# Side-chain replacements in a nanobody modelled against a STAS/SEC14 domain

## The starting interface

The starting design was a nanobody (VHH) of 120 residues, which lay across helices and loops of a STAS/SEC14 domain-containing protein from a Flavobacteriales bacterium. All structures, and all gains, losses and ties described here, were computed rather than measured.

Target sequence: MAHDHIDTPVATVEYGDELVVVRFKAGVTLTVSGIVALLTARKRSVDRGPLPVLVLFPDDEMDFDLSMITTDHYKDHPVEGHSKALAWVTRNAHNDRFARLYFTYFPSPVPSAVFLEEAEARVWLRQVCG

Starting nanobody: QWQLVESGGGLVQAGGSLRLSCTASGFTISDYPLGWYRQTAGNEREWVALIVDEGLSTRADSVKGRFTISRDNAKNTVYLQMNSLKPEDTAVYYCTAVKFLGIGNWEFYWGQGTPVTVSS

Here is the predicted structure of the unmutated complex.
Amino acid sequence: MAHDHIDTPVATVEYGDELVVVRFKAGVTLTVSGIVALLTARKRSVDRGPLPVLVLFPDDEMDFDLSMITTDHYKDHPVEGHSKALAWVTRNAHNDRFARLYFTYFPSPVPSAVFLEEAEARVWLRQVCG
Amino acid sequence: QWQLVESGGGLVQAGGSLRLSCTASGFTISDYPLGWYRQTAGNEREWVALIVDEGLSTRADSVKGRFTISRDNAKNTVYLQMNSLKPEDTAVYYCTAVKFLGIGNWEFYWGQGTPVTVSS
Repeated sequence: MAHDHIDTPVATVEYGDELVVVRFKAGVTLTVSGIVALLTARKRSVDRGPLPVLVLFPDDEMDFDLSMITTDHYKDHPVEGHSKALAWVTRNAHNDRFARLYFTYFPSPVPSAVFLEEAEARVWLRQVCG
Repeated sequence: QWQLVESGGGLVQAGGSLRLSCTASGFTISDYPLGWYRQTAGNEREWVALIVDEGLSTRADSVKGRFTISRDNAKNTVYLQMNSLKPEDTAVYYCTAVKFLGIGNWEFYWGQGTPVTVSS
């Protein structure tokens, strides 16, 4: 199976055979325009069916503007065709509070969960997508 | 009725510091995200900082390391501590509170603004 690597202003995307890994970049403020760029780049991989997605935050505390928690990103950029489920690995309490706050305001259109550590996220993705 | 009143603006030399205050009435600040925006003449308001609670706050890249947002729930007041001020920080600073009314439905409340001038 071929692997693809996509680099965007806010994150990199690695396509594996059975899993997509999205890695947010350290030192970059999350913005609506950055998320739109990421989701647009994912649309261009149309020949990949929906896969489980592991979303990795960096170890540092992510910065974001107010629009990140007042905008429903998935309403305008639906992910059902590309994502079976989303597991967010937040790594610290700050990122965890941000991720959980977002999903409180905007329920995910696909199965989604938030974890502090990657191992738990990978177990959950196997259980949900199995 | 929700009200936000900013204070603490003024004239300061480059390299100096100011602390802006925003006192809320008609609601409890700990229940809502609060933030600061700023505006120069002829331009749209620019986001500066946001606080959701004591464990979640953030700020724009242009002020990172220089500005700190905080709040005092007992005084129903949010603060913006502005250090190492630059002439480009000159603007009218606005306090905002954001009320969640439902999925995708947000209402913004604004104060009157407090002008800050940073001289060379």

Numbering is sequential along each chain, not by an antibody scheme, and residues belong to the nanobody unless marked as the target's.

In CDR2, T58 hydrogen-bonded to target D63 and the backbone of target F64, while R59 and framework K64 formed salt bridges with target D63. L56 lay against target F64, H94, R97 and F98, V52 met target L101, and D53 paired with target R97. Target L66 was surrounded by Y37, L50, V98 and F108. In CDR3, F100 rested on target Y105, I103 on target P107, and W106 among target I69, T70, Y105 and F106. Each mutant was made from, and compared with, the best design so far.

## The CDR2 polar contacts and the CDR3 loop

Computed binding went down with P33L+G55E+T58S+R59Y. P33 in CDR1 and G55 in CDR2 had only grazed the target, whereas T58 and R59 had held its loop at D63 and F64. Serine lacks the methyl group of threonine, and tyrosine cannot form a salt bridge, so that hold may have loosened. The mutant could not be placed reliably, however, and no single replacement could be blamed.

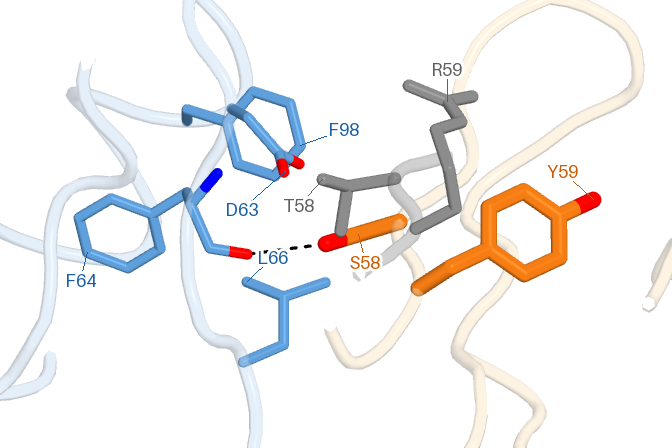
T58S and R59Y near target D63, F64, L66 and F98, with old side chains in gray, new ones in orange and target residues in blue. These views use one predicted model apiece and draw its polar contacts as dashes; the text follows the consensus of the predictions, so the two can differ.

G55D left computed binding essentially unchanged and was not kept. The glycine had lain at the fringe of target H94 and R97. Aspartate packed against that arginine without forming a salt bridge, and elsewhere V98 lost contact with target L66. An acid placed next to a base thus brought no evident benefit.

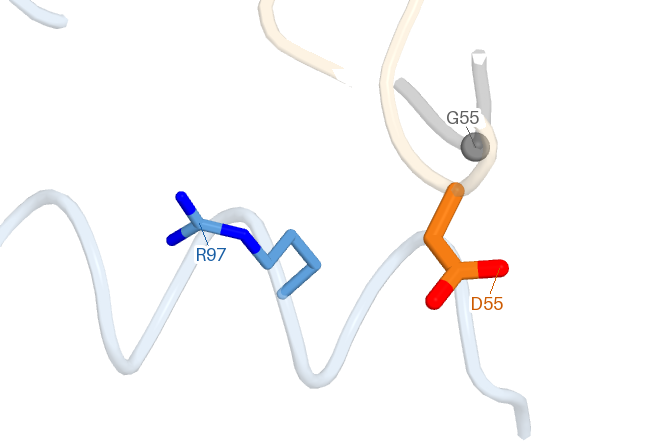
G55D beside target R97.

The F100I mutant was inferior by the score. F100 had leaned on the ring of target Y105, and with isoleucine no dependable binding geometry emerged. A shorter, branched side chain probably made a poor substitute for a flat aromatic surface.

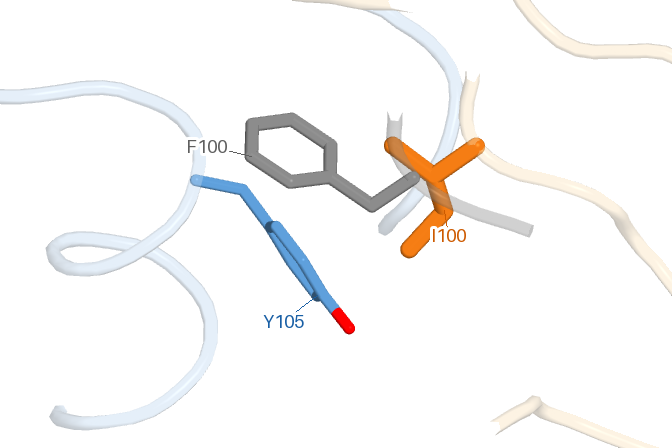
F100I beside target Y105.

With I103W, computed binding fell. Isoleucine had made a nonpolar contact with P107 in a target loop. The much larger indole may have been hard to accommodate there, although the modelled complex was too uncertain to show a clash.

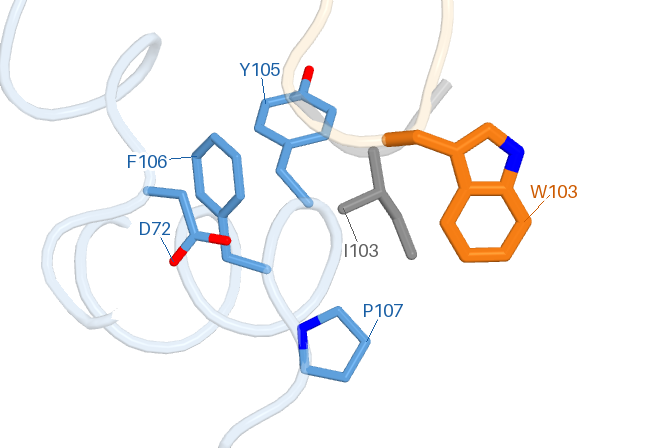
I103W with target D72, Y105, F106 and P107.

R59Y on its own was inferior by the score. It removed the positive charge that had paired with target D63, and the nanobody's placement became uncertain. This suggested that the salt bridge mattered even with K64 available to the same aspartate, and that R59Y could have contributed to the decline of the first mutant.

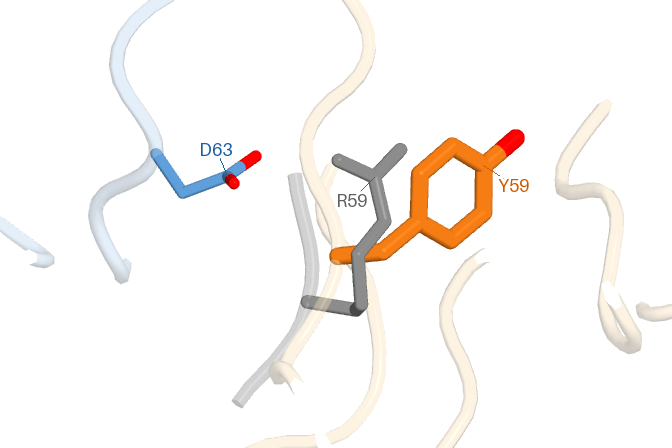
R59Y beside target D63.

For G55D+W106F, computed binding went up sharply, and this mutant became the best design so far. D55 only brushed target H94. The nanobody's F106 still packed against target T70, Y105 and F106, but gave up tryptophan's contact with target I69 and its hydrogen bond to the backbone of target T70. W47, L50 and D53 gained packing against target D63, D65 and R97, respectively, while Y37 and F108 lost target L66. Since G55D alone had been neutral, W106F was the likely source of the gain, perhaps because a smaller ring let the rest of the binding face settle differently.

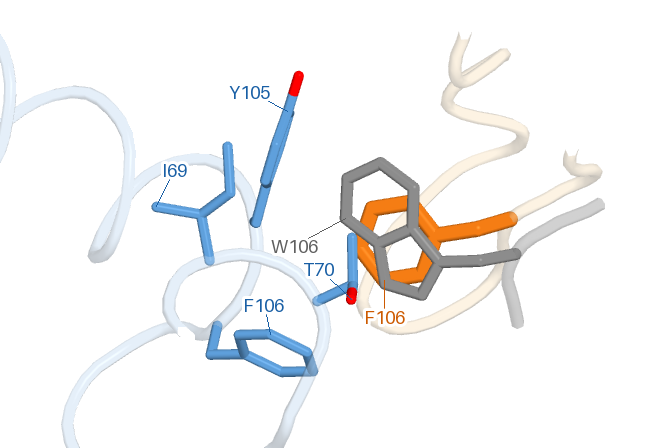
W106F among target I69, T70, Y105 and F106.

T58W proved far inferior by the score. Threonine had fitted against target D63 and F64 and hydrogen-bonded to the latter's backbone. No credible complex was obtained with tryptophan, whose bulk plausibly prevented such a close approach to the target's main chain.

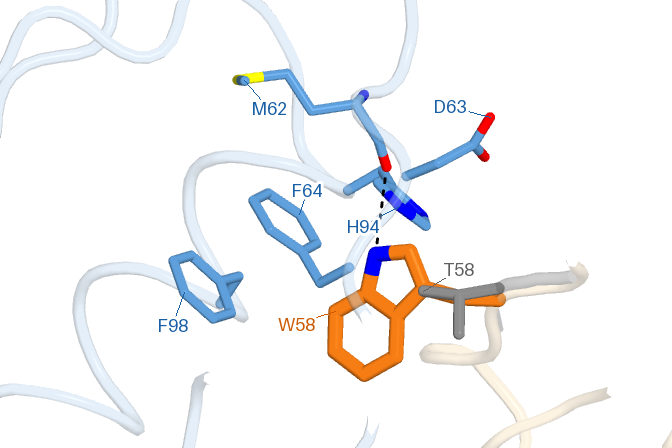
T58W with target M62, D63, F64, H94 and F98.

The I103P mutant was superior by the score and was carried forward. Proline packed against target P107 as isoleucine had, and F108 regained target L66. Because proline restricts the backbone, it may have steadied a useful CDR3 conformation while remaining compact enough for a site where tryptophan had fared poorly.

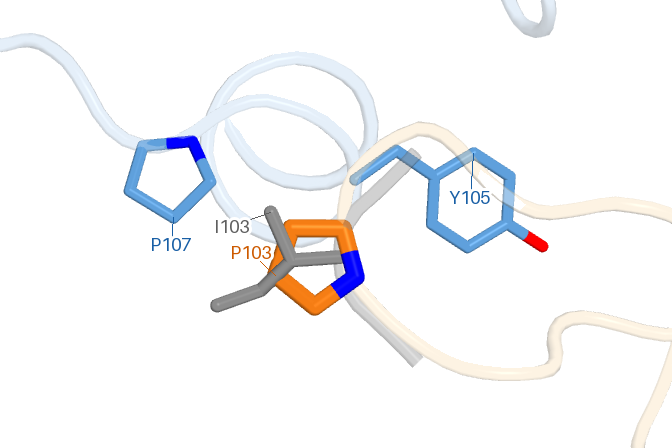
I103P near target Y105 and P107.

D55N made no appreciable difference to computed binding, so aspartate stayed. Both side chains merely skimmed target A93, H94 and R97. As they are alike in shape, the tie implied that the negative charge at position 55 contributed little.

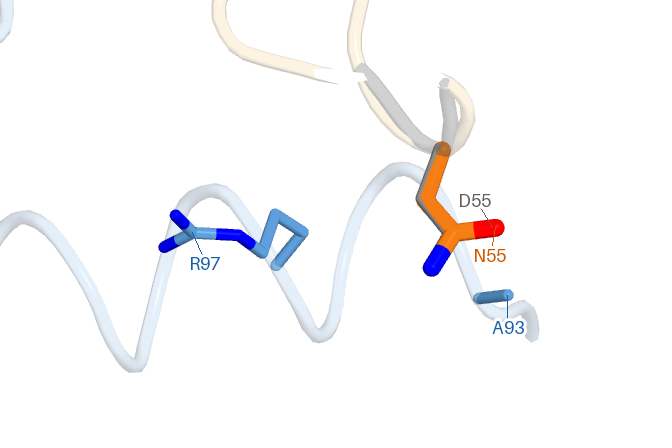
D55N near target A93 and R97.

Computed binding dropped steeply with R59H+F106T, and the mutant had no well-defined position on the target. R59 had provided a salt bridge and a backbone hydrogen bond to target D63, and the nanobody's F106 had packed against target T70, Y105 and F106. Histidine is shorter than arginine and mostly uncharged, while threonine offers little surface to aromatic neighbours. Either replacement, or both, could have been responsible.

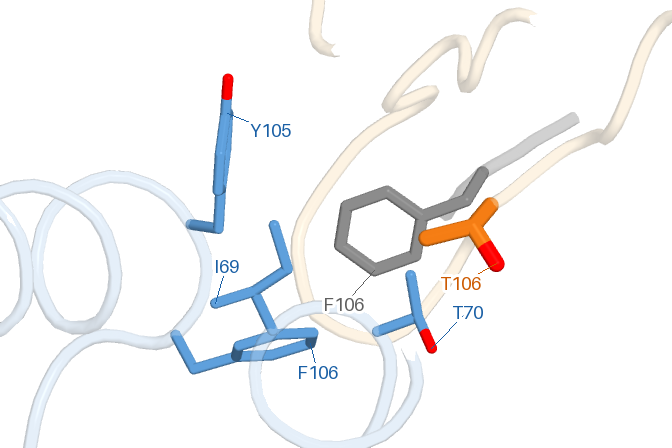
F106T among target I69, T70, Y105 and F106.

## The surface around target L66 and its flanking helices

L50V+D55I+F100Y+P103I raised computed binding and became the best design so far. In CDR2, V50 kept leucine's contacts with target D65 and L66 but not with target F64, and I55 packed against target A93, which aspartate had scarcely reached. In CDR3, Y100 remained on target Y105 and the restored I103 on target P107. Framework Y37 gained a hydrogen bond to target D65, while K64 lost its packing against target D63. This mutant alone could not apportion the gain, nor did it show that isoleucine was preferable to proline at position 103.

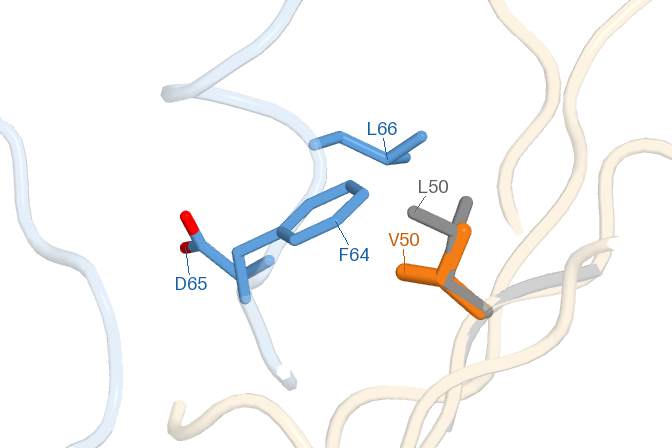
L50V beside target F64, D65 and L66.

By the score, L34Y+G35Y+L56R+F108Y was greatly inferior. L34 and G35 in CDR1 had been marginal neighbours of target L66, F108 had packed against target L66 and T70, and L56 had sat among target F64, H94, R97 and F98. The tyrosines may have crowded target L66, and arginine would have brought a positive charge into a largely aromatic site beside target R97. Without a trustworthy model of the complex, both explanations remained inferences.

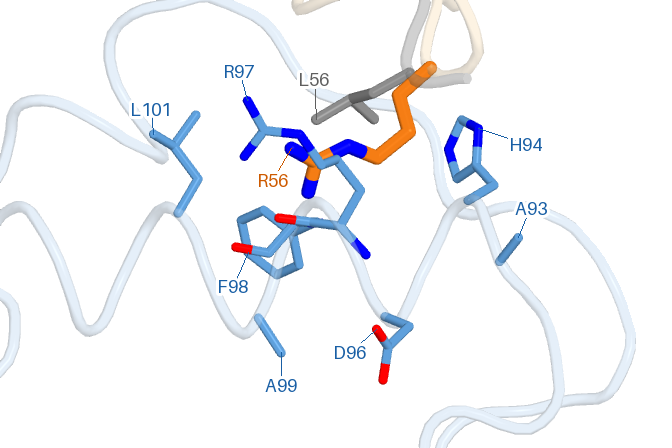
L56R laid onto the earlier design's pose, near target residues including H94, R97, F98 and L101.

Y100W was level by the score, and tyrosine was retained. Tryptophan preserved the contact with target Y105 and extended to target T104, to no clear advantage. Together with the earlier result for isoleucine, this suggested that position 100 needed an aromatic ring but tolerated different ring sizes.

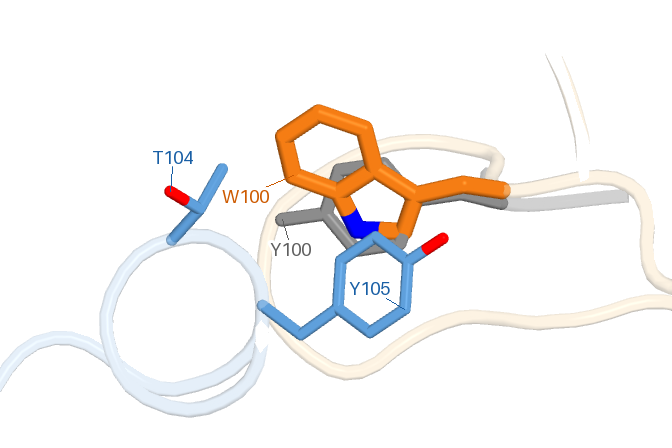
Y100W beside target T104 and Y105.

With P33H+T58R+R59A+F106Y, computed binding went down markedly. Beforehand, P33 had packed against target I69, T58 and R59 had held target D63 and F64, and the nanobody's F106 had met target T70, Y105 and F106. The new contacts could not be assigned with confidence. Bulk at position 58 and loss of arginine at 59 had each been unfavorable before and offered a plausible explanation, leaving the effects of P33H and F106Y unknown.

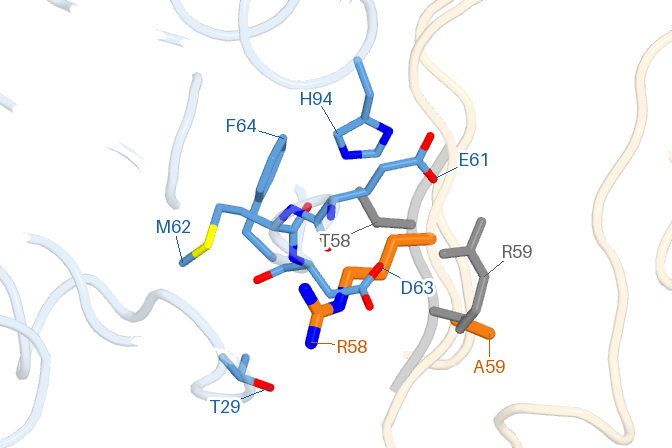
T58R and R59A laid onto the earlier design's pose, with target T29, E61, M62, D63, F64 and H94.

The V50L+V52L+F106W+F108Q mutant was far inferior by the score. L50 kept target D65 and L66, and L52 added target F64 and I69 to its contact with target L101, but Y37 lost its hydrogen bond to target D65. W106 packed against target T70 and bonded to its backbone, yet no longer met target Y105 or F106. Q108 hardly reached target L66, where phenylalanine had covered both that residue and target T70. The added contacts apparently did not offset those lost, though the replacements could not be weighed separately.

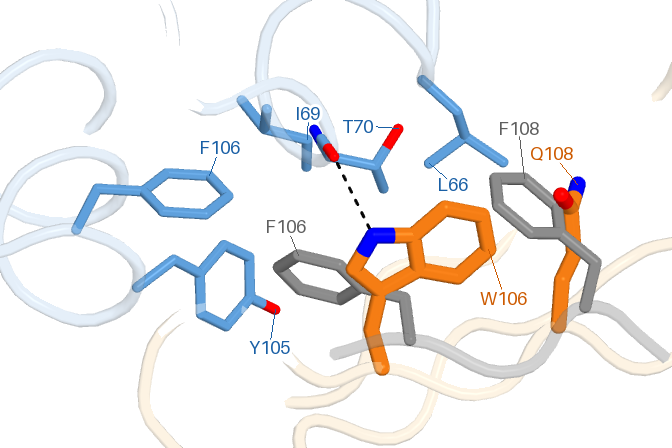
F106W and F108Q with target L66, I69, T70, Y105 and F106.

V50L alone lowered computed binding. Leucine touched target F64 in addition to target D65 and L66, but the hydrogen bond from Y37 to target D65 again disappeared. The longer side chain may have held this stretch of the target away from the framework. The comparison isolated position 50 and supported a share for valine in the earlier combined gain.

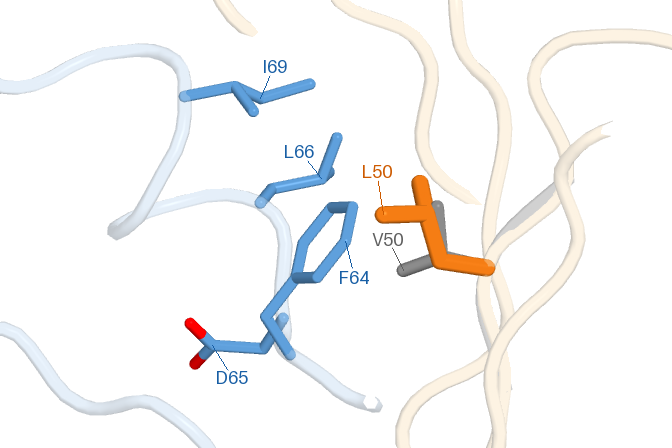
V50L beside target F64, D65, L66 and I69.

L56N sent computed binding down by a large margin and left no convincing arrangement of the complex. Leucine had packed against target F64, H94, R97 and F98. Asparagine is similar in size but polar, so the loss most likely reflected a need for a hydrophobic side chain against the target's phenylalanines.

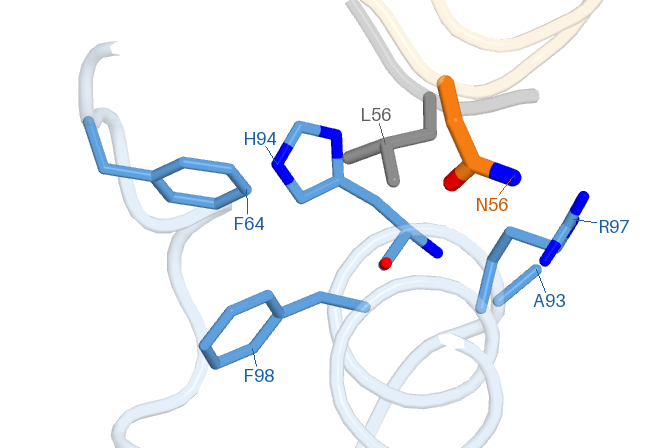
L56N laid onto the earlier design's pose, with target F64, A93, H94, R97 and F98.

## The interface as a whole

The best design overall was the one produced by L50V+D55I+F100Y+P103I. It differed from the start by L50V+G55I+F100Y+W106F, was far superior to it by the score, and had a confidently predicted interface.

Final nanobody: QWQLVESGGGLVQAGGSLRLSCTASGFTISDYPLGWYRQTAGNEREWVAVIVDEILSTRADSVKGRFTISRDNAKNTVYLQMNSLKPEDTAVYYCTAVKYLGIGNFEFYWGQGTPVTVSS

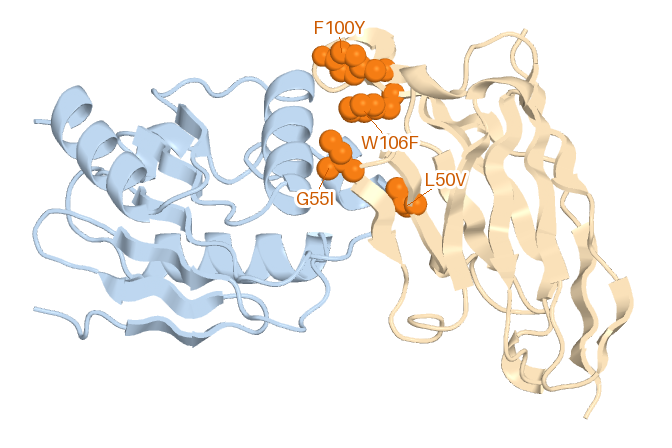
The whole final complex, with the target in pale blue, the nanobody in pale orange and the side chains that differ from the start as orange spheres.

In CDR2, the predictions favored a small hydrogen-bonding threonine at 58 against the backbone of target F64, arginine at 59 opposite target D63, and hydrophobic leucine at 56 against target F64 and F98. Valine was preferred at 50, where it met target L66 and was accompanied by the hydrogen bond from Y37 to target D65. D53 kept its salt bridge with target R97 but was never varied, while position 55 appeared permissive.

In CDR3, they favored an aromatic residue at 100 against target Y105, a compact nonpolar residue such as proline or isoleucine at 103 against target P107, and phenylalanine at 106 against target T70, Y105 and F106. F108 covered target L66 and T70, although it was replaced only in combinations. On these predictions, the choices to avoid were tryptophan at 58, 103 or 106, leucine at 50, a polar residue at 56, and loss of either the charge at 59 or the ring at 100.